The target is Immunity protein 50 from Pseudomonas: MNFPNVMNPQALTTIYGGMPNFLGSDITEVNFRRDEPRLSIKLVTREKAENSPVKWPRNYDAVYIELSFIGSKCIDFSEWGYENVICEISFDVVDEAVAIKIRCVDNSRLKFTCDLVRVESVRHGLTGTP

The starting design is a 66-residue minibinder: SRFSMTVTEEDPFAGDILSLFLFFRPRKGNPEVIEMAERLLERVREEGGSPEIERALEELIEYLKQ

Modelled complex:
């Protein structure tokens, strides 16, 4: 499957046999940079990887994913907390623009638009508590 | 005109829907995006049990074909 608006999709599709759904992931960092411009999200998922890399320990319990949303605009985030587990993602399509709204169980919210997604990194690890 | 869709962890096909919106960027008149949405709708109909998702995809396809 071709992902025309994703750079480096193989970093995820090789591991998951497709794209993971990201719901239930914990957002650990949100970073906005003027260049590109970009909004980057670091998240931790426990979604089981069907094709985990051979180098990963068999007892890994987490996957760390960094995504950048290129051409990001109309950025709003609020109620940012210590643990931001994604429970809901909404899409508003108005003409040719897609606004993405992420809501977490602790009621943190992140909203933005973007042109393109880049998969920056995918790494194994162990989650912190809780 | 506008279209809105929401997915939660409990929804079937959540990953496919997220992929459609995040990675293919739906826009009007794009035949590749329309075809992908139609193929997803066919899978949703074949599996059954997801009438809200079925209706939302029908609405999305109608929106994209305007």
């Amino acid at each position: 499957m071709n992902f025309p608006n994703v750079m480096n999709p193989q970093a995820l599709t090789t591991i998951y046999g497709g794209m993971p759904n990201f719901l239930g992931s914990d957002i650990t960092e949100v970073n906005f940079r003027r260049d590109e411009p970009r909004l980057s999200i670091k998240l931790v998922t426990r979604e089981k990887a069907e094709n985990s890399p051979v180098k990963w320990p068999r007892n890994y319990d987490a996957v760390y994913i960094e995504l950048s949303f290129i051409g990001s605009k109309c950025i709003d985030f609020s109620e940012w907390g210590y643990e931001n587990v994604i429970c809901e993602i909404s899409f508003d399509v108005v003409d040719e623009a897609v606004a993405i709204k992420i809501r977490c169980v602790d009621n943190s919210r992140l909203k933005f638009t973007c042109d393109l997604v880049r998969v920056e990194s995918v790494r194994h690890g162990l989650t912190g508590t809780p | 005109s506008r279209f809105s869709m929401t997915v939660t962890e409990e929804d079937p096909f959540a990953g496919d829907i997220l992929s459609l919106f995040l990675f293919f960027r739906p826009r009007k008149g794009n035949p590749e995006v329309i075809e992908m949405a139609e193929r997803l709708l066919e899978r949703v109909r074949e599996e059954g049990g997801s009438p809200e998702i079925e209706r939302a995809l029908e609405e999305l396809i109608e929106y994209l074909k305007q």

The site is a strand edge and the largely hydrophobic surface beside it. The binder's first strand pairs with the target's I89, F91 and V93, its first helix lies against target residues including L23, F91 and V117, and the following loop reaches the target's V98 and D115. All structures and binding changes here are computed predictions, not observations. Each variant is compared with the reference, the best design so far, which stays in place unless beaten.

The variant with L18A, F23P and F24Y, modelled with the target, is seemingly a much weaker binder. No reliable pose emerges. Alanine removes most of a side chain that lay against the target's L23, I89 and F91, and proline may distort the helix where F23 met the target's M19 and V117, but the effects cannot be separated.

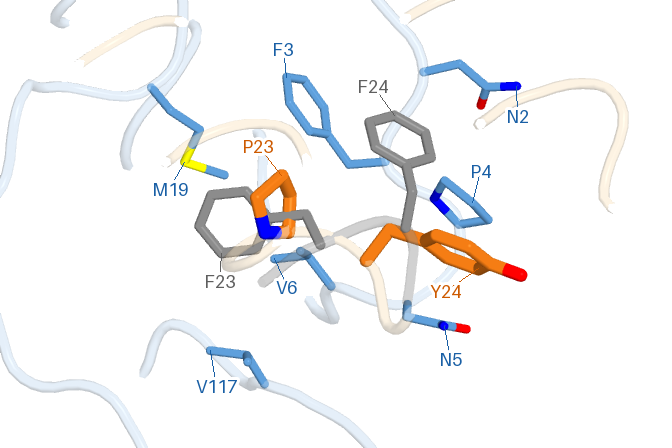
F23P and F24Y near the target's N5, M19 and V117, with old side chains gray, new ones orange and target residues blue. In every panel, a dashed line is a polar contact in that particular model; the text counts only contacts that most of the models share.

Together, R2H, F3L and M5H compromise predicted affinity. All three lie in the pairing strand, where R2 touched the target's V94 and F3 its V93. Histidine may be too polar here, though the model settles on no pose that would show it.

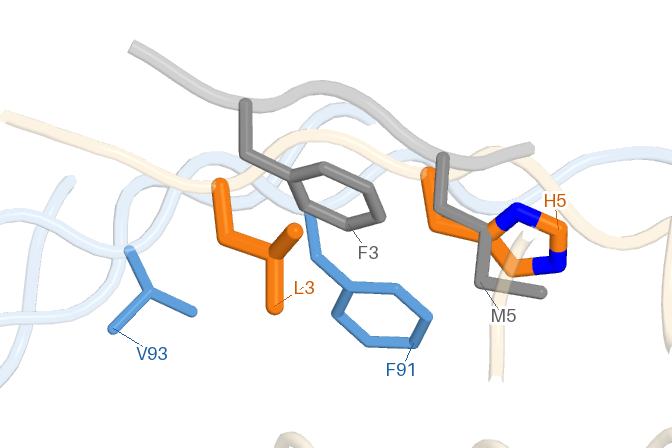
F3L and M5H beside the target's F91 and V93.

When you put P26A into the binder, predicted affinity falls sharply. This loop proline rested on the target's V98, and without it the placement becomes uncertain. Its ring probably also restrains the loop that presents R25 to the target's D115.

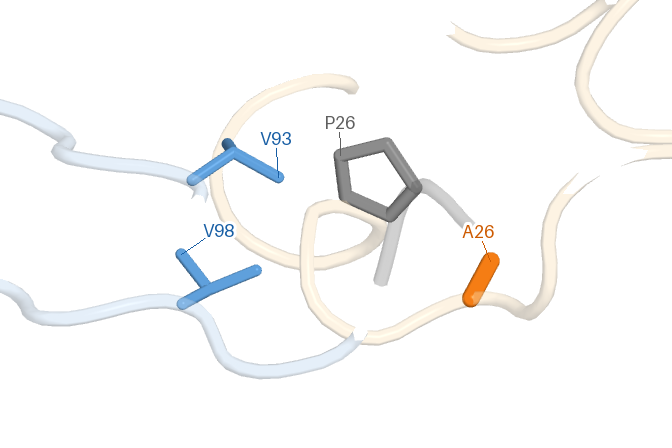
P26A laid onto the earlier design's pose, with the target's V93 and V98.

The variant with M5L, V7L and R27I, set against the reference, is a weaker binder in the model. Both leucines keep the backbone pairing, but L7 lacks valine's packing on the target's I89, and the binder's F21 leaves the target's V93. New contacts from I27 to the target's P4 and N5 apparently do not compensate.

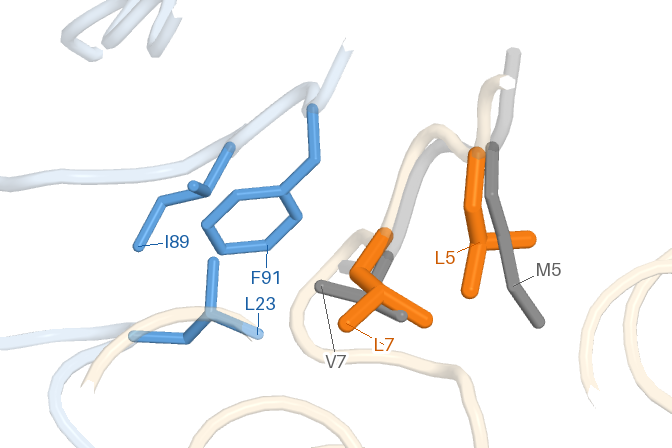
V7L and M5L with the target's L23, I89 and F91.

Combining F24Y, R25L and R27N is thought to leave the binder less able to bind. Y24 stays against the target's N-terminus, and N27 only grazes it. L25 reaches the target's V98 but gives up arginine's salt bridge and hydrogen bond to D115, a plausible cost, though not an isolated one.

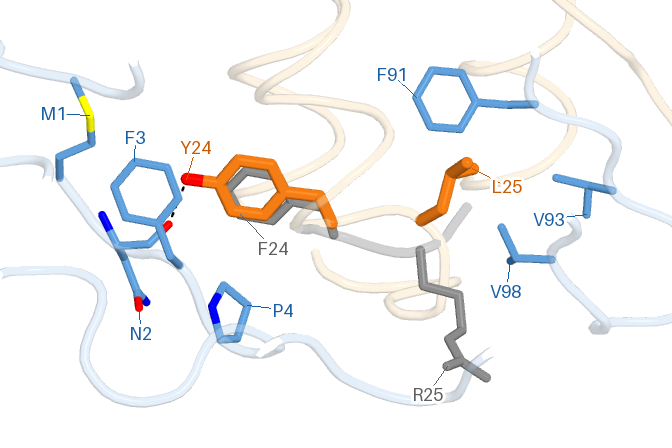
F24Y and R25L near the target's N2, F3, P4 and V98.

For this binder, S1P, E9R and L18Y together are predicted to hinder binding. Y18 spreads across the target's M19 to F22 and hydrogen-bonds to N21, but loses L23, which R9 hardly reaches. The binder's V7 also comes off the target's I89, so the larger ring may crowd its neighbours.

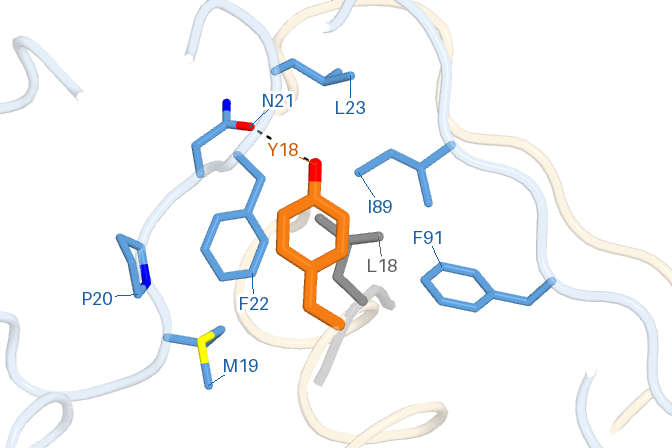
L18Y among the target's N21, F22, L23, I89 and F91.

The modelled complex with M5F, I17L and P26A suggests a far weaker binder. It has no dependable pose. I17 had no steady target contact, and P26A does comparable damage alone, so this says little about phenylalanine at position 5.

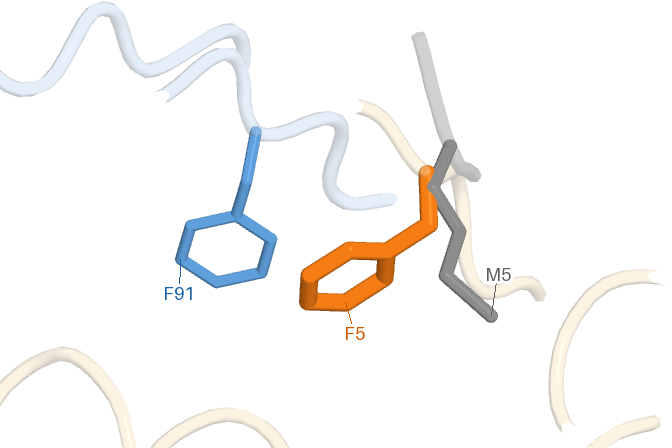
M5F beside the target's F91.

The F3R replacement severely compromises predicted affinity. The binder's F3 both paired with the target's V93 and packed against it. Arginine could make the same backbone bond, so the loss of a convincing pose probably comes from putting a charge where a hydrophobic ring sat.

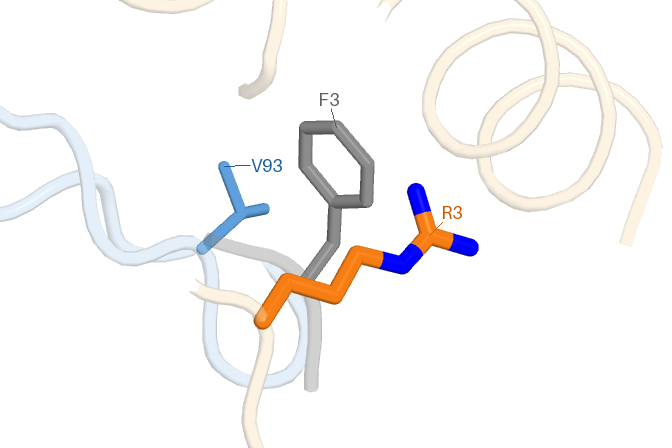
F3R laid onto the earlier design's pose, with the target's V93.

When you put in M5F, L18I and S19L, predicted affinity rises. F5 keeps the backbone bond to the target's F91, and I18 holds I89 and F91 while trading L23 for N21. L19 packs against the target's M19, where serine offered almost nothing. Better hydrophobic coverage is a likely reason, though no single replacement can take the credit. All three enter the reference.

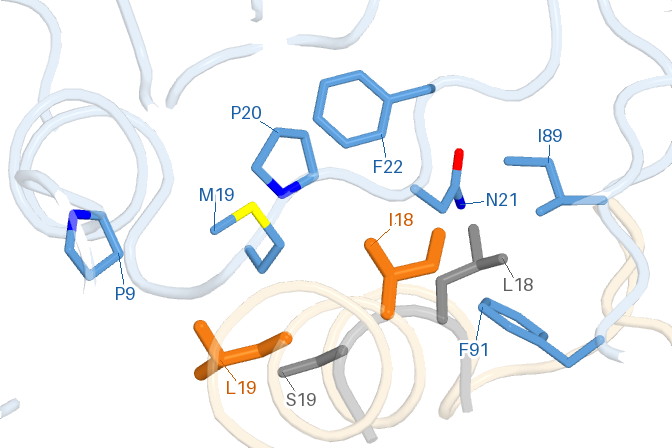
L18I and S19L with the target's M19, N21, I89 and F91.

The T6Y variant, set against this new reference, is computed to be a stronger binder. Threonine touched the target's E88 and hydrogen-bonded to S90. Tyrosine gives up that bond and lies across both residues, which suggests that covering this face of the strand is worth more. Y6 is carried forward.

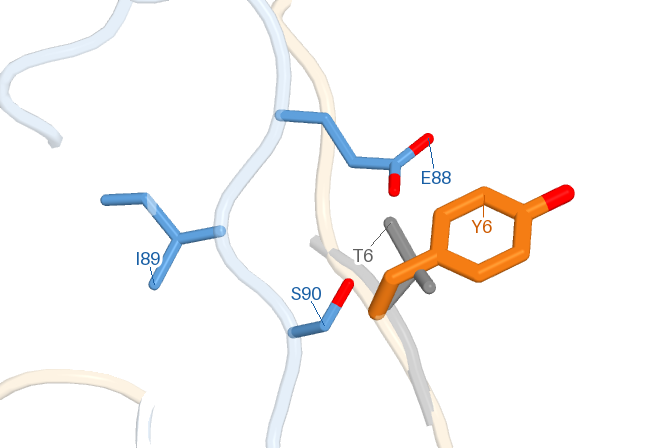
T6Y beside the target's E88, I89 and S90.

V7F is expected to leave the binder much less able to bind. The backbone bond to the target's I89 survives, but the binder's F3 loses its packing on V93, and its A14 leaves the target's N21. The ring may be too bulky here, unsettling contacts further away.

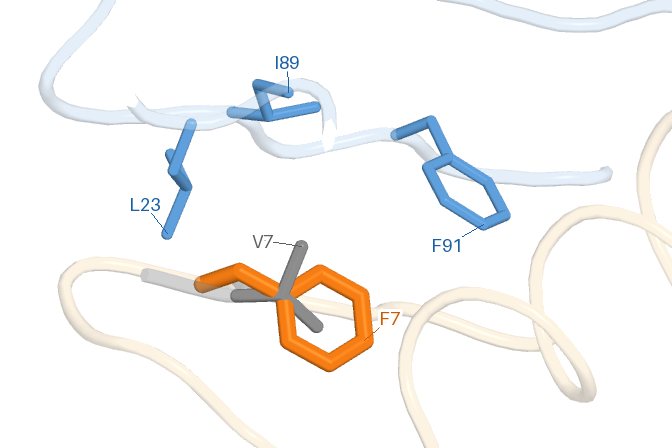
V7F near the target's L23, I89 and F91.

For this binder, E9L greatly hinders predicted binding. Leucine packs against the target's L23, which glutamate only brushed, while the binder's A14 and I18 lose the target's N21. The contacts do not readily explain so large a drop.

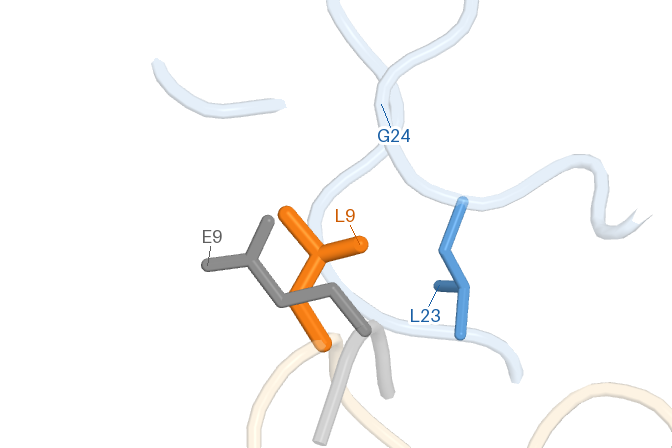
E9L next to the target's L23 and G24.

The variant with S4L, V7A and L22I is, as modelled, seemingly a much weaker binder. Its position on the target is unresolved. It removes serine's hydrogen bond to the target's D92, shrinks V7, and puts a β-branched side chain where leucine fitted against the target's F91, I100 and V117. Any of these could contribute.

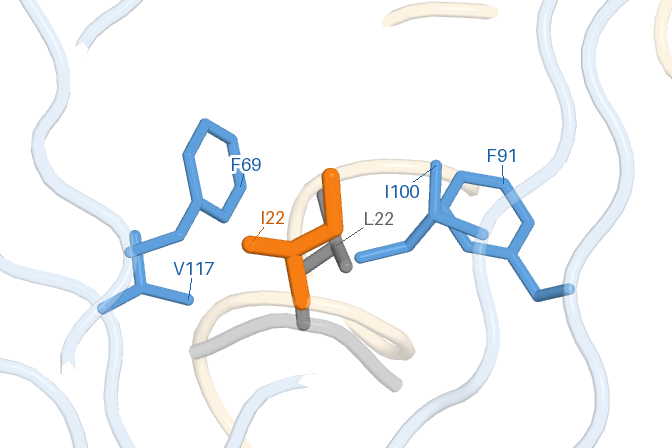
L22I among the target's F69, F91, I100 and V117.

The R27N replacement, on its own, boosts predicted affinity. Arginine only skimmed the target's N8, and asparagine does little more at P9 and L12, but the whole pose shifts. The binder's D16 now meets the target's Y16, and I18 and L19 reach the target's L23 and F22 respectively, while S4 loses its hydrogen bond to D92. The gain probably comes from this reseating. N27 joins the reference, although it appeared earlier in a losing combination.

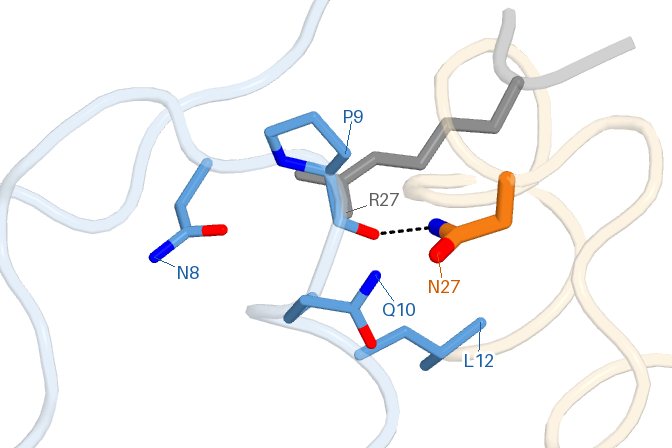
R27N near the target's N8, P9, Q10 and L12.

When you introduce L22G, R25Y and M36I, predicted affinity drops steeply. No clear pose remains. Glycine strips away packing on the target's F22, F91 and V117, and tyrosine is unlikely to reproduce arginine's hydrogen bonds to the backbone of the target's E96, C114 and D115. Isoleucine also alters a side chain that touched the target's T13 and Y16.

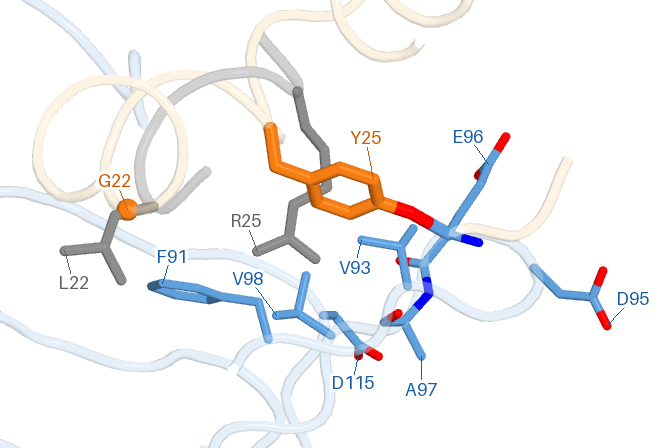
R25Y and L22G with the target's F91, E96, V98 and D115.

The E32R variant, set against the reference, is a roughly equivalent binder in the prediction. Either side chain rests on the target's T13 from the binder's second helix, so charge seems to matter little here. The reference keeps E32.

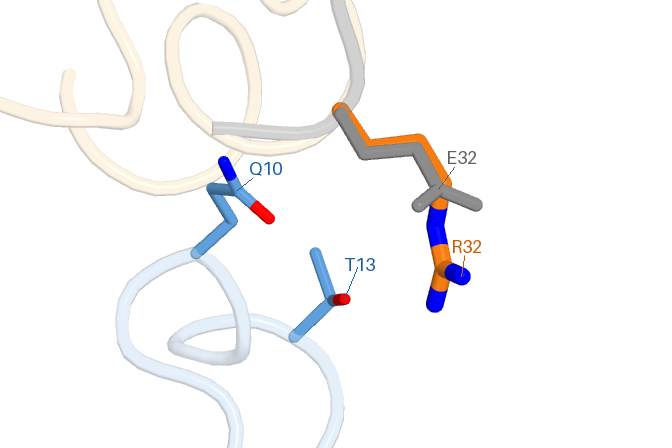
E32R beside the target's Q10 and T13.

Y6F is thought to leave the binder about as able to bind. Phenylalanine covers the target's E88 and S90 as tyrosine does, implying that the ring matters and the hydroxyl is dispensable. Y6 stays.

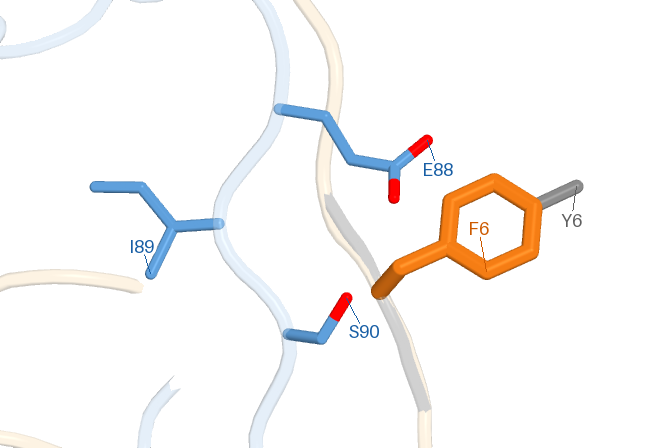
Y6F with the target's E88, I89 and S90.

For this binder, F5W, T8S and L22A together are predicted to hinder binding badly. The model finds no trustworthy pose. Tryptophan may overfill the space where F5 now packs on the target's F91, serine trims a side chain touching the target's E88, and alanine probably leaves a gap over the target's F22, F91 and V117.

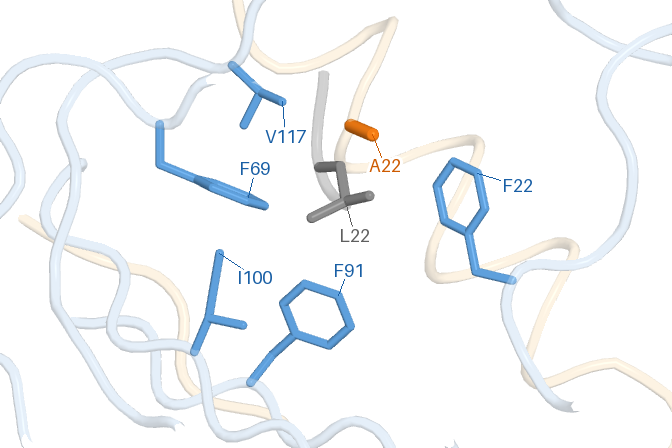
L22A laid onto the earlier design's pose, with the target's F22, F69, F91, I100 and V117.

The best design carries M5F, T6Y, L18I, S19L and R27N. It is predicted to bind far better than the start, with a confidently modelled interface.

Its sequence is: SRFSFYVTEEDPFAGDIILLFLFFRPNKGNPEVIEMAERLLERVREEGGSPEIERALEELIEYLKQ

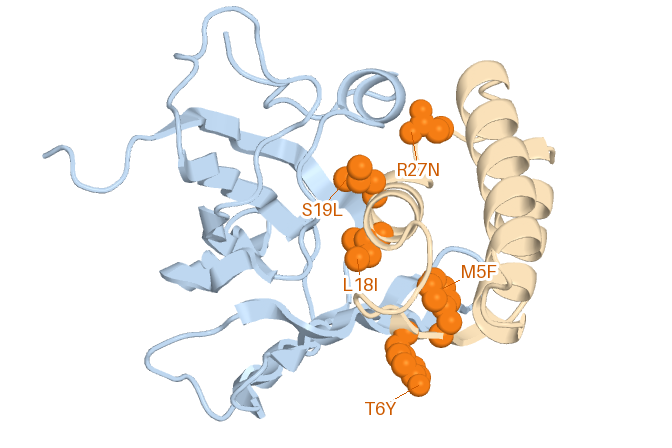
The whole final complex, with the target pale blue, the binder pale orange and side chains that differ from the start as orange spheres.

The predictions favor a binder strand paired through positions 3, 5 and 7 with the target's V93, F91 and I89. Phenylalanine suits 3 and 5, a compact valine suits 7, and an aromatic ring at 6 covers the target's E88 and S90. On the binder's first helix, they favor aliphatic side chains at 18, 19 and 22 against the target's M19, F22, L23, I89, F91 and V117, with F23 lying on the target's L12, I15, V117 and V119. In the loop, they favor arginine at 25 to bond with the target's backbone around D115, proline at 26 and asparagine at 27. Binder position 32 accepts either charge.

Single replacements argue against arginine at 3, phenylalanine at 7, leucine at 9 and alanine at 26. Changing L22 or R25 also looks risky, though that evidence comes only from combinations. Added hydrophobic contact is not enough in itself, and seems to help only where the strand and helix stay well seated together.